# Editing an antibody against an IrrE N-terminal-like domain

A leucine sits among glutamates, glutamines and a histidine on a helix near the start of the target, a greasy spot on a largely polar face. The target is an IrrE N-terminal-like domain-containing protein from Pseudomonadota, possibly just one domain of it, and the binder is an antibody Fv. Every structure here is predicted, and every change in binding comes from a computational model scoring those interfaces, with nothing measured.

Target: MTVKRIEMALHVQQLCAENGIMVTYQSLNDRVPRYYAQPASKLICIRPTKNTGYYVSALHELGHILGNRQSPTFSTLTRELHAWIWAKKNALVWTDTAERIMRSAMDSYGWQQRQKDIWERVTS

Starting antibody: VH: EVQLVESGGGLVQPGRSLKLSCLASGSTFGKYFMKWIRQAPGKGLEWVASINYDESLTYYADTVKGRFTISRDNARNTLYLQMTSLRSEDTALYYCAAIKLVNFIPGGDFWGPGTVVTVSS VL: EIVLTQSPTTMAASPGEKVTLNCLASSSVNSITWYQQKSGASPKLWIYGTSNLFSGVPNRFSGSGSGTSYSLAISSMEAEDVATYYCLHSFLYLRLTFGAGTKLELK

This is the structural model for those sequences.
């Protein structure tokens, strides 16, 4: 079943609205994507949800607020892994593009076989 | 701030067709997500079909998919439900409902009084 | 497909009693919406996003829950709270799944 881009956008907006999460859109003057979450302020910064890549990146930032193991006492690697776990579990569809985006991000944080095994076990 | 009035219900035989209308007044119709929800006598609420602002998204309950068609005419402020191949299980009070989202939060929830459809031999 | 199971089917409460109505989802959802329907009337949106009271809903009502287990609570029952309460899962505000309802009566 194909998921339309408008459905992805509505899903992100419903999640934000119903959880009291404020959304800020990236400045058009910034050529490098900037995605972040401020869990204490219930705020995310994302791009407009125009494609699958922007969609799953938005879900990942929501995972920093709504997901498990997001306390500052957890390592960056743990927080990122569990934010992506939350994103996959809550995505309307998880495509090869979504998987590649997640793996590229986790590669940049230096995830090892232990984290890869957790990912496969928890999201299967 | 919107008022909804359904019409077109009645007594029909199984296998026949019926078209329900819902006229909206008091506010701009095109800003609302619209739904048909039905309630059989003495039973709970059952969602039937939904449509977004401009018909680009339509959804149907599995029990009516292929038989019912939801549509809207924003120029006439009217929502429609075309029902075909009616069955006794379709007997219910049919509500027209609208939700207005303000910054993606429900800012308005509006229901008509409903129109009765009875499918009986 | 998500199935919502409401319990109890019928509940009676005296004025002033605390009331809790339950909604169990067949798989995890992010939020539950509640509707109130009085006899002979159209349903009214009551609680959205699990815990947010819709406009005009008295503060004695609250909603809570996560995952598969959700509830609507009334801190002190009043006669005007007599109604049937439906939980629902609202996917994209356009796809809805209703529970069967809990009828709340005055004891």
């Amino acid at each position: 079943m194909t998921v339309k881009r408008i459905e992805m956008a509505l899903h992100v907006q419903q999640l934000c609205a119903e959880n009291g999460i404020m959304v800020t859109y990236q400045s058009l003057n910034d050529r490098v994507p900037r995605y972040y979450a401020q869990p204490a302020s219930k705020l995310i910064c994302i791009r407009p949800t125009k494609n699958t890549g922007y969609y799953v990146s938005a879900l990942h930032e929501l995972g920093h607020i709504l997901g498990n193991r997001q306390s500052p006492t957890f390592s960056t690697l743990t927080r990122e892994l569990h934010a992506w776990i939350w994103a996959k579990k809550n995505a309307l569809v998880w495509t090869d593009t979504a998987e590649r985006i997640m793996r590229s991000a986790m590669d940049s944080y230096g995830w090892q076989q232990r984290q890869k095994d957790i990912w496969e076990r928890v999201t299967s | 701030e919107v008022q909804l009035v359904e019409s077109g219900g009645g007594l029909v035989q199984p296998g026949r067709s019926l078209k329900l209308s819902c006229l909206a007044s008091g506010s701009t119709f095109g800003k609302y997500f619209m739904k048909w929800i039905r309630q059989a006598p003495g039973k709970g609420l059952e969602w039937v079909a939904s449509i977004n602002y401009d018909e680009s998204l339509t959804y149907y309950a599995d029990t009516v998919k292929g038989r019912f068609t939801i549509s809207r005419d924003n120029a006439r402020n009217t929502l429609y439900l075309q029902m075909t191949s009616l069955r006794s299980e379709d007997t219910a009070l049919y509500y027209c409902a609208a939700i207005k989202l303000v910054n993606f939060i429900p800012g308005g929830d509006f229901w008509g009084p409903g129109t009765v459809v009875t499918v009986s031999s | 497909e998500i199935v919502l199971t409401q319990s109890p089917t019928t509940m009676a409460a005296s004025p002033g009693e605390k009331v809790t109505l339950n909604c169990l989802a067949s798989s995890s959802v992010n939020s539950i919406t509640w509707y109130q329907q009085k006899s002979g009337a159209s349903p009214k949106l009551w609680i959205y996003g699990t815990s947010n009271l819709f406009s005009g809903v008295p503060n004695r009502f609250s909603g809570s829950g996560s995952g598969t287990s959700y509830s609507l609570a009334i801190s002190s029952m009043e006669a005007e709270d007599v109604a049937t309460y439906y939980c629902l899962h609202s996917f994209l505000y356009l796809r809805l799944t209703f529970g069967a309802g809990t009828k709340l009566e005055l004891k």

Antibody residues carry H: or L: for the heavy or light chain and are numbered sequentially along each. Target residues have no prefix, and the helix leucine is Leu10. Each mutant is made from the best design so far and compared with it.

## Glutamine in place of H:Leu57

H:Leu57, in CDR-H2, lies against Lys4, Ile6 and Glu7. With glutamine there, the mutant is far inferior by the score, and no reliable pose emerges. An amide is probably a poor substitute for leucine against Ile6 and the aliphatic stems of its charged neighbours.

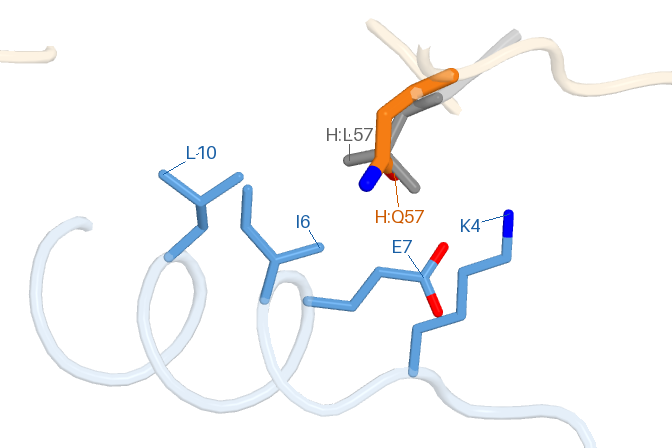
Glutamine (orange) in place of H:Leu57 (gray), with target residues Lys4, Ile6, Glu7 and Leu10 in blue. The close-ups each come from a single predicted structure, whose polar contacts are dashed; the text counts only contacts that most of the models share.

## Glycine in place of H:Phe104

The ring of H:Phe104, in CDR-H3, rests on Gln13, and glycine removes it entirely. The score rates this mutant inferior. Its placement is too uncertain to read, but lost packing surface and a floppier loop are both plausible costs.

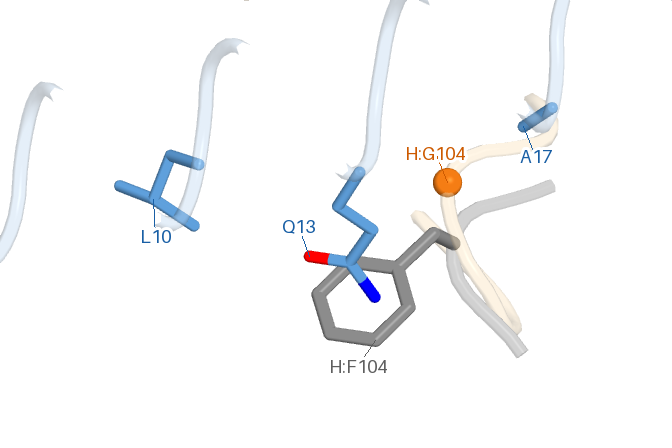
Glycine in place of H:Phe104, near Leu10, Gln13 and Ala17.

## Valine in place of L:Ser31, aspartate in place of L:Gly49

L:Ser31, in CDR-L1, hydrogen-bonds to Glu18, which L:Gly49 in CDR-L2 only grazes. The double mutant proves far inferior, with no dependable pose. Valine cannot make the serine's bond, and aspartate brings negative charge near a glutamate. Either could be responsible.

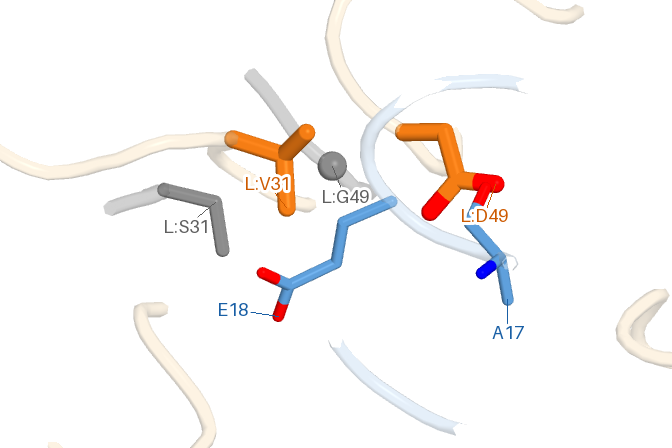
Valine in place of L:Ser31 and aspartate in place of L:Gly49, beside Ala17 and Glu18.

## Leucine in place of L:Phe91

L:Phe91, in CDR-L3, packs against Leu92 in a target loop. Leucine here is superior by the score and is carried forward. It hardly reaches the target's Leu92, while H:Phe104 gains contact with Gln14 and the backbone of L:Leu92 loses its hydrogen bond to that glutamine. These exchanges do not clearly explain the gain.

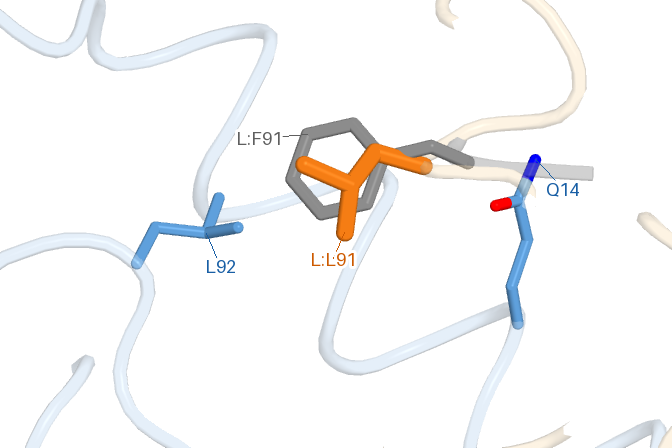
Leucine in place of L:Phe91, with the target's Gln14 and Leu92.

## Asparagine in place of H:Leu57

This edit puts a shorter amide where H:Leu57 covers Lys4, Ile6 and Glu7. The result is inferior, so leucine stays. Asparagine merely brushes Lys4, and the pose shifts: H:Ser56 loses its backbone hydrogen bond to Lys4 and L:Tyr93 leaves Gln14, although L:Leu91 and L:Leu92 pick up His11 and Gln14, respectively. As with glutamine, the likely problem is lost nonpolar cover.

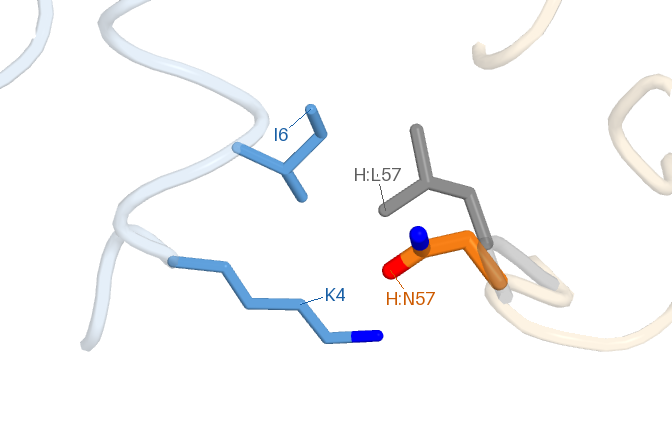
Asparagine in place of H:Leu57, near Lys4 and Ile6, with the old binder laid onto the new pose.

## Isoleucine in place of L:Tyr93

In the best design so far, L:Tyr93 of CDR-L3 leans on Gln14 and hydrogen-bonds to Glu18. Isoleucine gives an inferior mutant. It still packs on Gln14, which gains hydrogen bonds with the backbone at L:Ser90, L:Leu92 and L:Ile93. However, the Glu18 bond goes, H:Phe104 comes off Leu10 and Gln14, and H:Ile105 leaves Ala17. The new bonds apparently cannot make up for those losses.

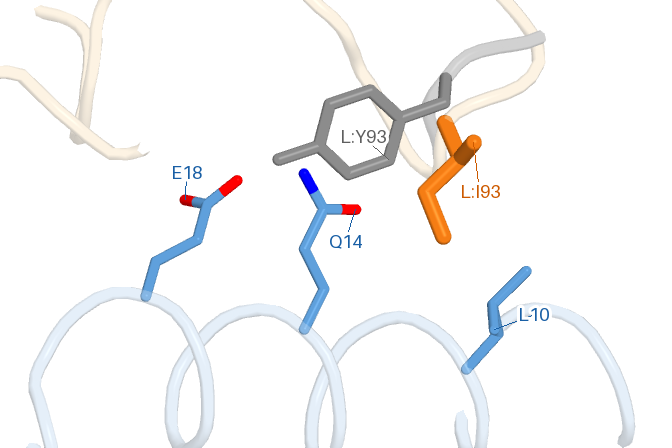
Isoleucine in place of L:Tyr93, with Leu10, Gln14 and Glu18.

## Phenylalanine in place of H:Tyr59

H:Tyr59, in CDR-H2, hydrogen-bonds to Glu7, and phenylalanine keeps its ring without the hydroxyl. By the score the two are about level, and tyrosine is retained. In a shifted pose, the new ring packs on Val3 and Glu7, L:Leu91 meets Glu7 and His11, and the L:Ser90 backbone bonds to Gln14. Meanwhile H:Ser56 loses Lys4, H:Leu57 loses Glu7 and H:Phe104 loses Leu10. The hydroxyl seems dispensable when other contacts compensate.

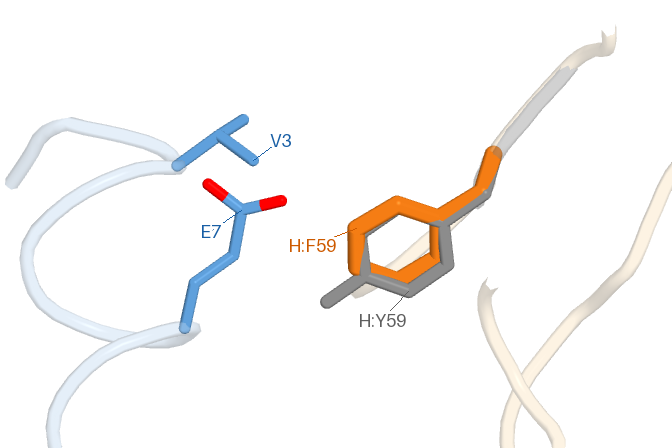
Phenylalanine in place of H:Tyr59, by Val3 and Glu7, with the old binder laid onto the new pose.

## Threonine in place of L:Ser31, phenylalanine in place of L:Gly49

At this stage L:Ser31 and L:Gly49 each make only glancing contact with Glu18. Changing both yields a superior mutant, now the best design so far. L:Thr31 packs on Glu18 and hydrogen-bonds to it, while L:Phe49 covers Ala17 and Glu18. The backbones of L:Ser90 and L:Leu92 also bond to Gln14, though H:Ile105 loses Ala17, L:Asn30 loses Leu15 and L:Tyr93 loses its bond to Glu18. Fuller, uncharged cover of this end of the helix probably helps, but neither edit can be credited alone.

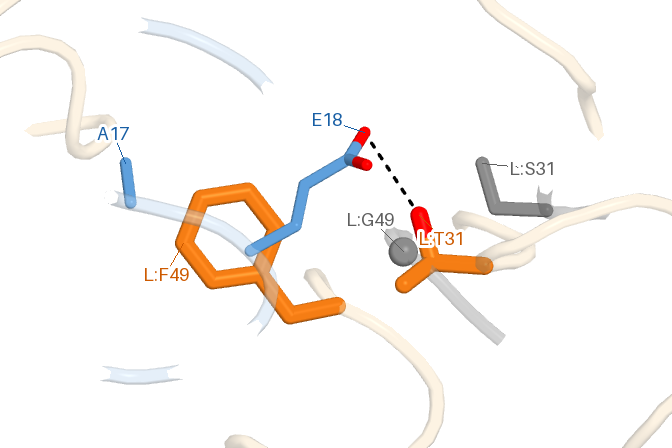
Threonine in place of L:Ser31 and phenylalanine in place of L:Gly49, with Ala17 and Glu18.

## Tyrosine in place of L:Thr31, with L:Leu91

L:Thr31 offers Glu18 both packing and a hydrogen bond, and tyrosine carries its hydroxyl on a much longer side chain. This mutant falls far behind by the score. No trustworthy pose shows why, though the ring may be hard to accommodate in this particular design.

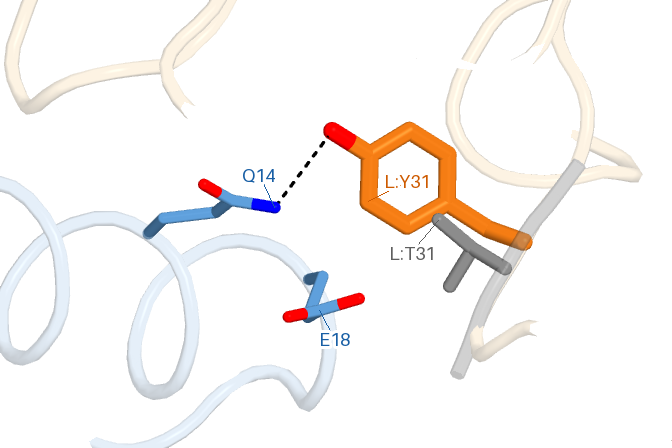
Tyrosine in place of L:Thr31, near Gln14 and Glu18.

## Valine in place of H:Tyr59

Valine removes both the ring of H:Tyr59 and the hydroxyl that bonds to Glu7. The score judges it inferior. It makes no stable contact with the target, and H:Leu57 slips off Ile6. Since phenylalanine is tolerated, the reach of the ring probably matters more than the hydrogen bond.

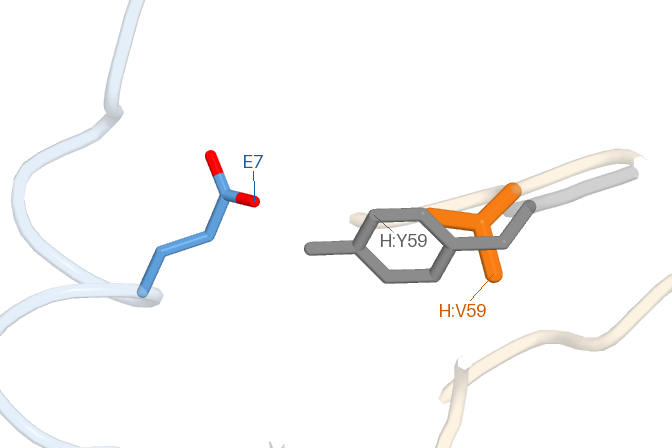
Valine in place of H:Tyr59, shown with Glu7.

## Glutamine in place of H:Phe104, tyrosine in place of L:Phe49

H:Phe104 now spans Leu10 and Gln13, while L:Phe49 lies over Ala17 and Glu18. Together these edits are inferior. L:Tyr49 keeps the same partners, and H:Gln104 packs on and hydrogen-bonds to Gln13 but gives up Leu10. That lost hydrophobic contact is the likelier cost, although the added tyrosine hydroxyl cannot be ruled out.

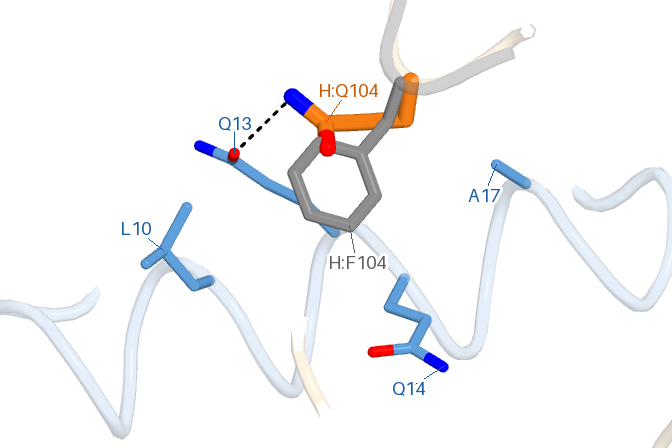
Glutamine in place of H:Phe104, with Leu10, Gln13, Gln14 and Ala17.

## Alanine in place of H:Ser56, arginine in place of H:Leu57

H:Ser56 bonds to Lys4 through its backbone, and H:Leu57 sits on Ile6 and Glu7. The mutant is inferior by a wide margin, and the model cannot place it with confidence. Arginine could in principle pair with Glu7, but it also brings charge near Lys4 and Ile6. That fits the poor showing of both amides at this position, though alanine may contribute.

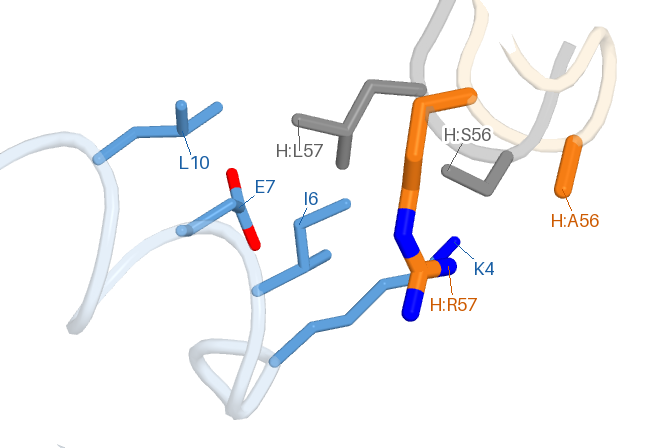
Alanine in place of H:Ser56 and arginine in place of H:Leu57, laid onto the earlier design's pose beside Lys4, Ile6, Glu7 and Leu10.

## Isoleucine in place of H:Phe104

Isoleucine exchanges the flat ring on Leu10 and Gln13 for a branched aliphatic group. The score finds it inferior. It contacts Gln13, Gln14 and Ala17 but misses Leu10. Taken with glycine and glutamine, this suggests that the position needs the ring's size and shape as well as its hydrophobicity.

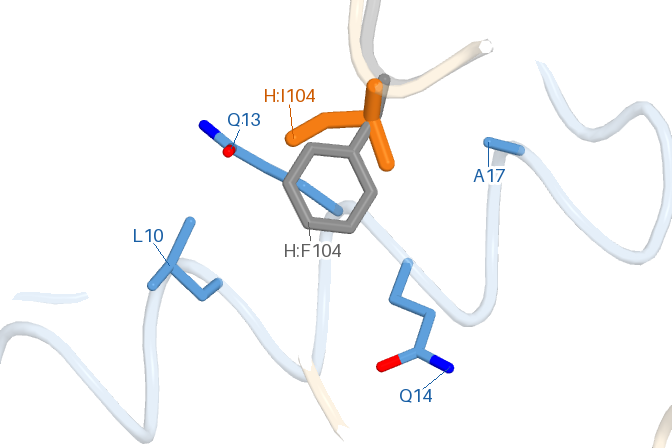
Isoleucine in place of H:Phe104, with Leu10, Gln13, Gln14 and Ala17.

## Phenylalanine in place of L:Leu91

L:Leu91 now packs against the target's Leu92, and this edit restores the original ring. The mutant is superior by the score and is kept. Phenylalanine holds the same contact and L:Leu92 gains packing on Gln14, while the hydrogen bonds from L:Thr31 to Glu18 and from the L:Ser90 backbone to Gln14 disappear. The contacts do not settle why the preference reverses, but it seems to depend on the intervening edits at L:31 and L:49.

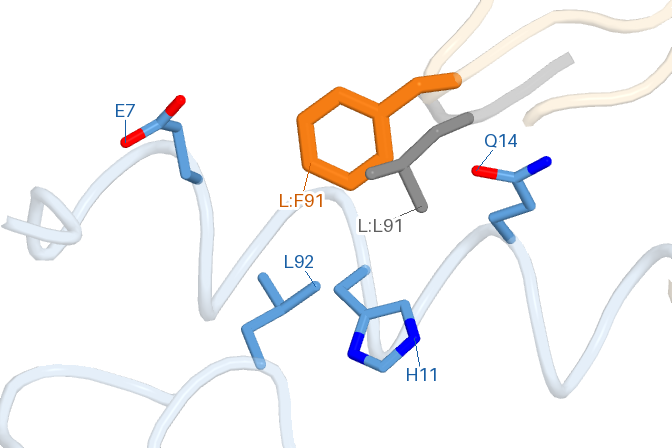
Phenylalanine in place of L:Leu91, with the target's Glu7, His11, Gln14 and Leu92.

## Tyrosine in place of L:Thr31, with L:Phe91

With L:Phe91 restored, L:Thr31 packs on Glu18 without a hydrogen bond. Tyrosine now scores about the same, so threonine remains. The tyrosine packs on Gln14 and Glu18 and bonds to Gln14. L:Asn30 gains a bond to Glu18, while the L:Leu92 backbone loses its bond to Gln14. The same edit is far inferior alongside L:Leu91, which suggests that these two loops influence each other.

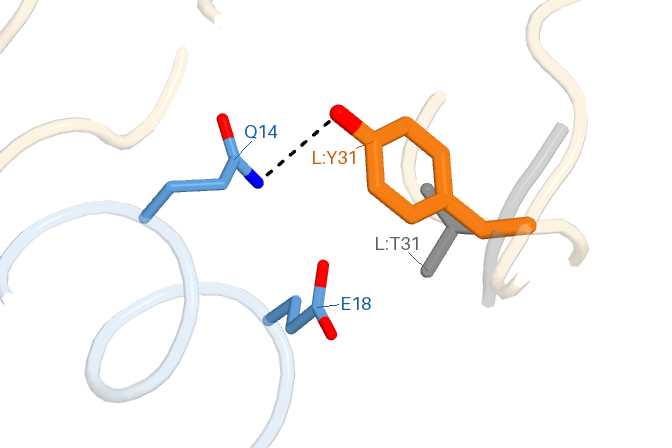
Tyrosine in place of L:Thr31, shown with Gln14 and Glu18.

## The best design and what the target wants

The best design overall differs from the start only by threonine in place of L:Ser31 and phenylalanine in place of L:Gly49. It is far superior to the start by the score, and its predicted interface is moderately confident.

Final antibody: VH: EVQLVESGGGLVQPGRSLKLSCLASGSTFGKYFMKWIRQAPGKGLEWVASINYDESLTYYADTVKGRFTISRDNARNTLYLQMTSLRSEDTALYYCAAIKLVNFIPGGDFWGPGTVVTVSS VL: EIVLTQSPTTMAASPGEKVTLNCLASSSVNTITWYQQKSGASPKLWIYFTSNLFSGVPNRFSGSGSGTSYSLAISSMEAEDVATYYCLHSFLYLRLTFGAGTKLELK

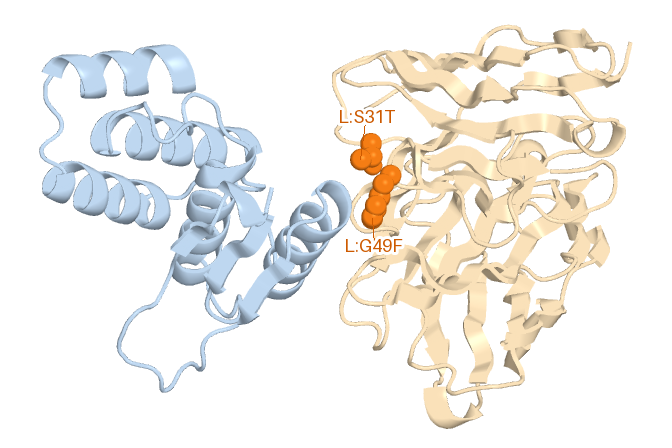
The whole final complex, with the target pale blue, the binder pale orange and side chains that differ from the start as orange spheres.

The predictions favor nonpolar and aromatic cover along this mostly polar helix. At one end, they prefer leucine at H:57 against Ile6 and Glu7, and a ring at H:59 reaching Glu7, with or without a hydroxyl. The H:Ser56 backbone adds a bond to Lys4. In the middle, phenylalanine at H:104 spans Leu10, Gln13 and Gln14, and tyrosine is preferred to isoleucine at L:93. H:Phe33 on Leu10 and L:Leu92 across Glu7, Leu10, His11 and Gln14 also carry the modelled interface, though neither is varied. At the other end, L:Thr31 and L:Phe49 are favored as a pair over Ala17 and Glu18, and with them phenylalanine at L:91 against the target's Leu92.

The predictions disfavor polar or charged residues at H:57, loss of the ring at H:59 or H:104, and valine at L:31 combined with aspartate at L:49. Extra hydrogen bonds do not reliably offset lost packing, and choices at L:31 and L:91 are best judged together.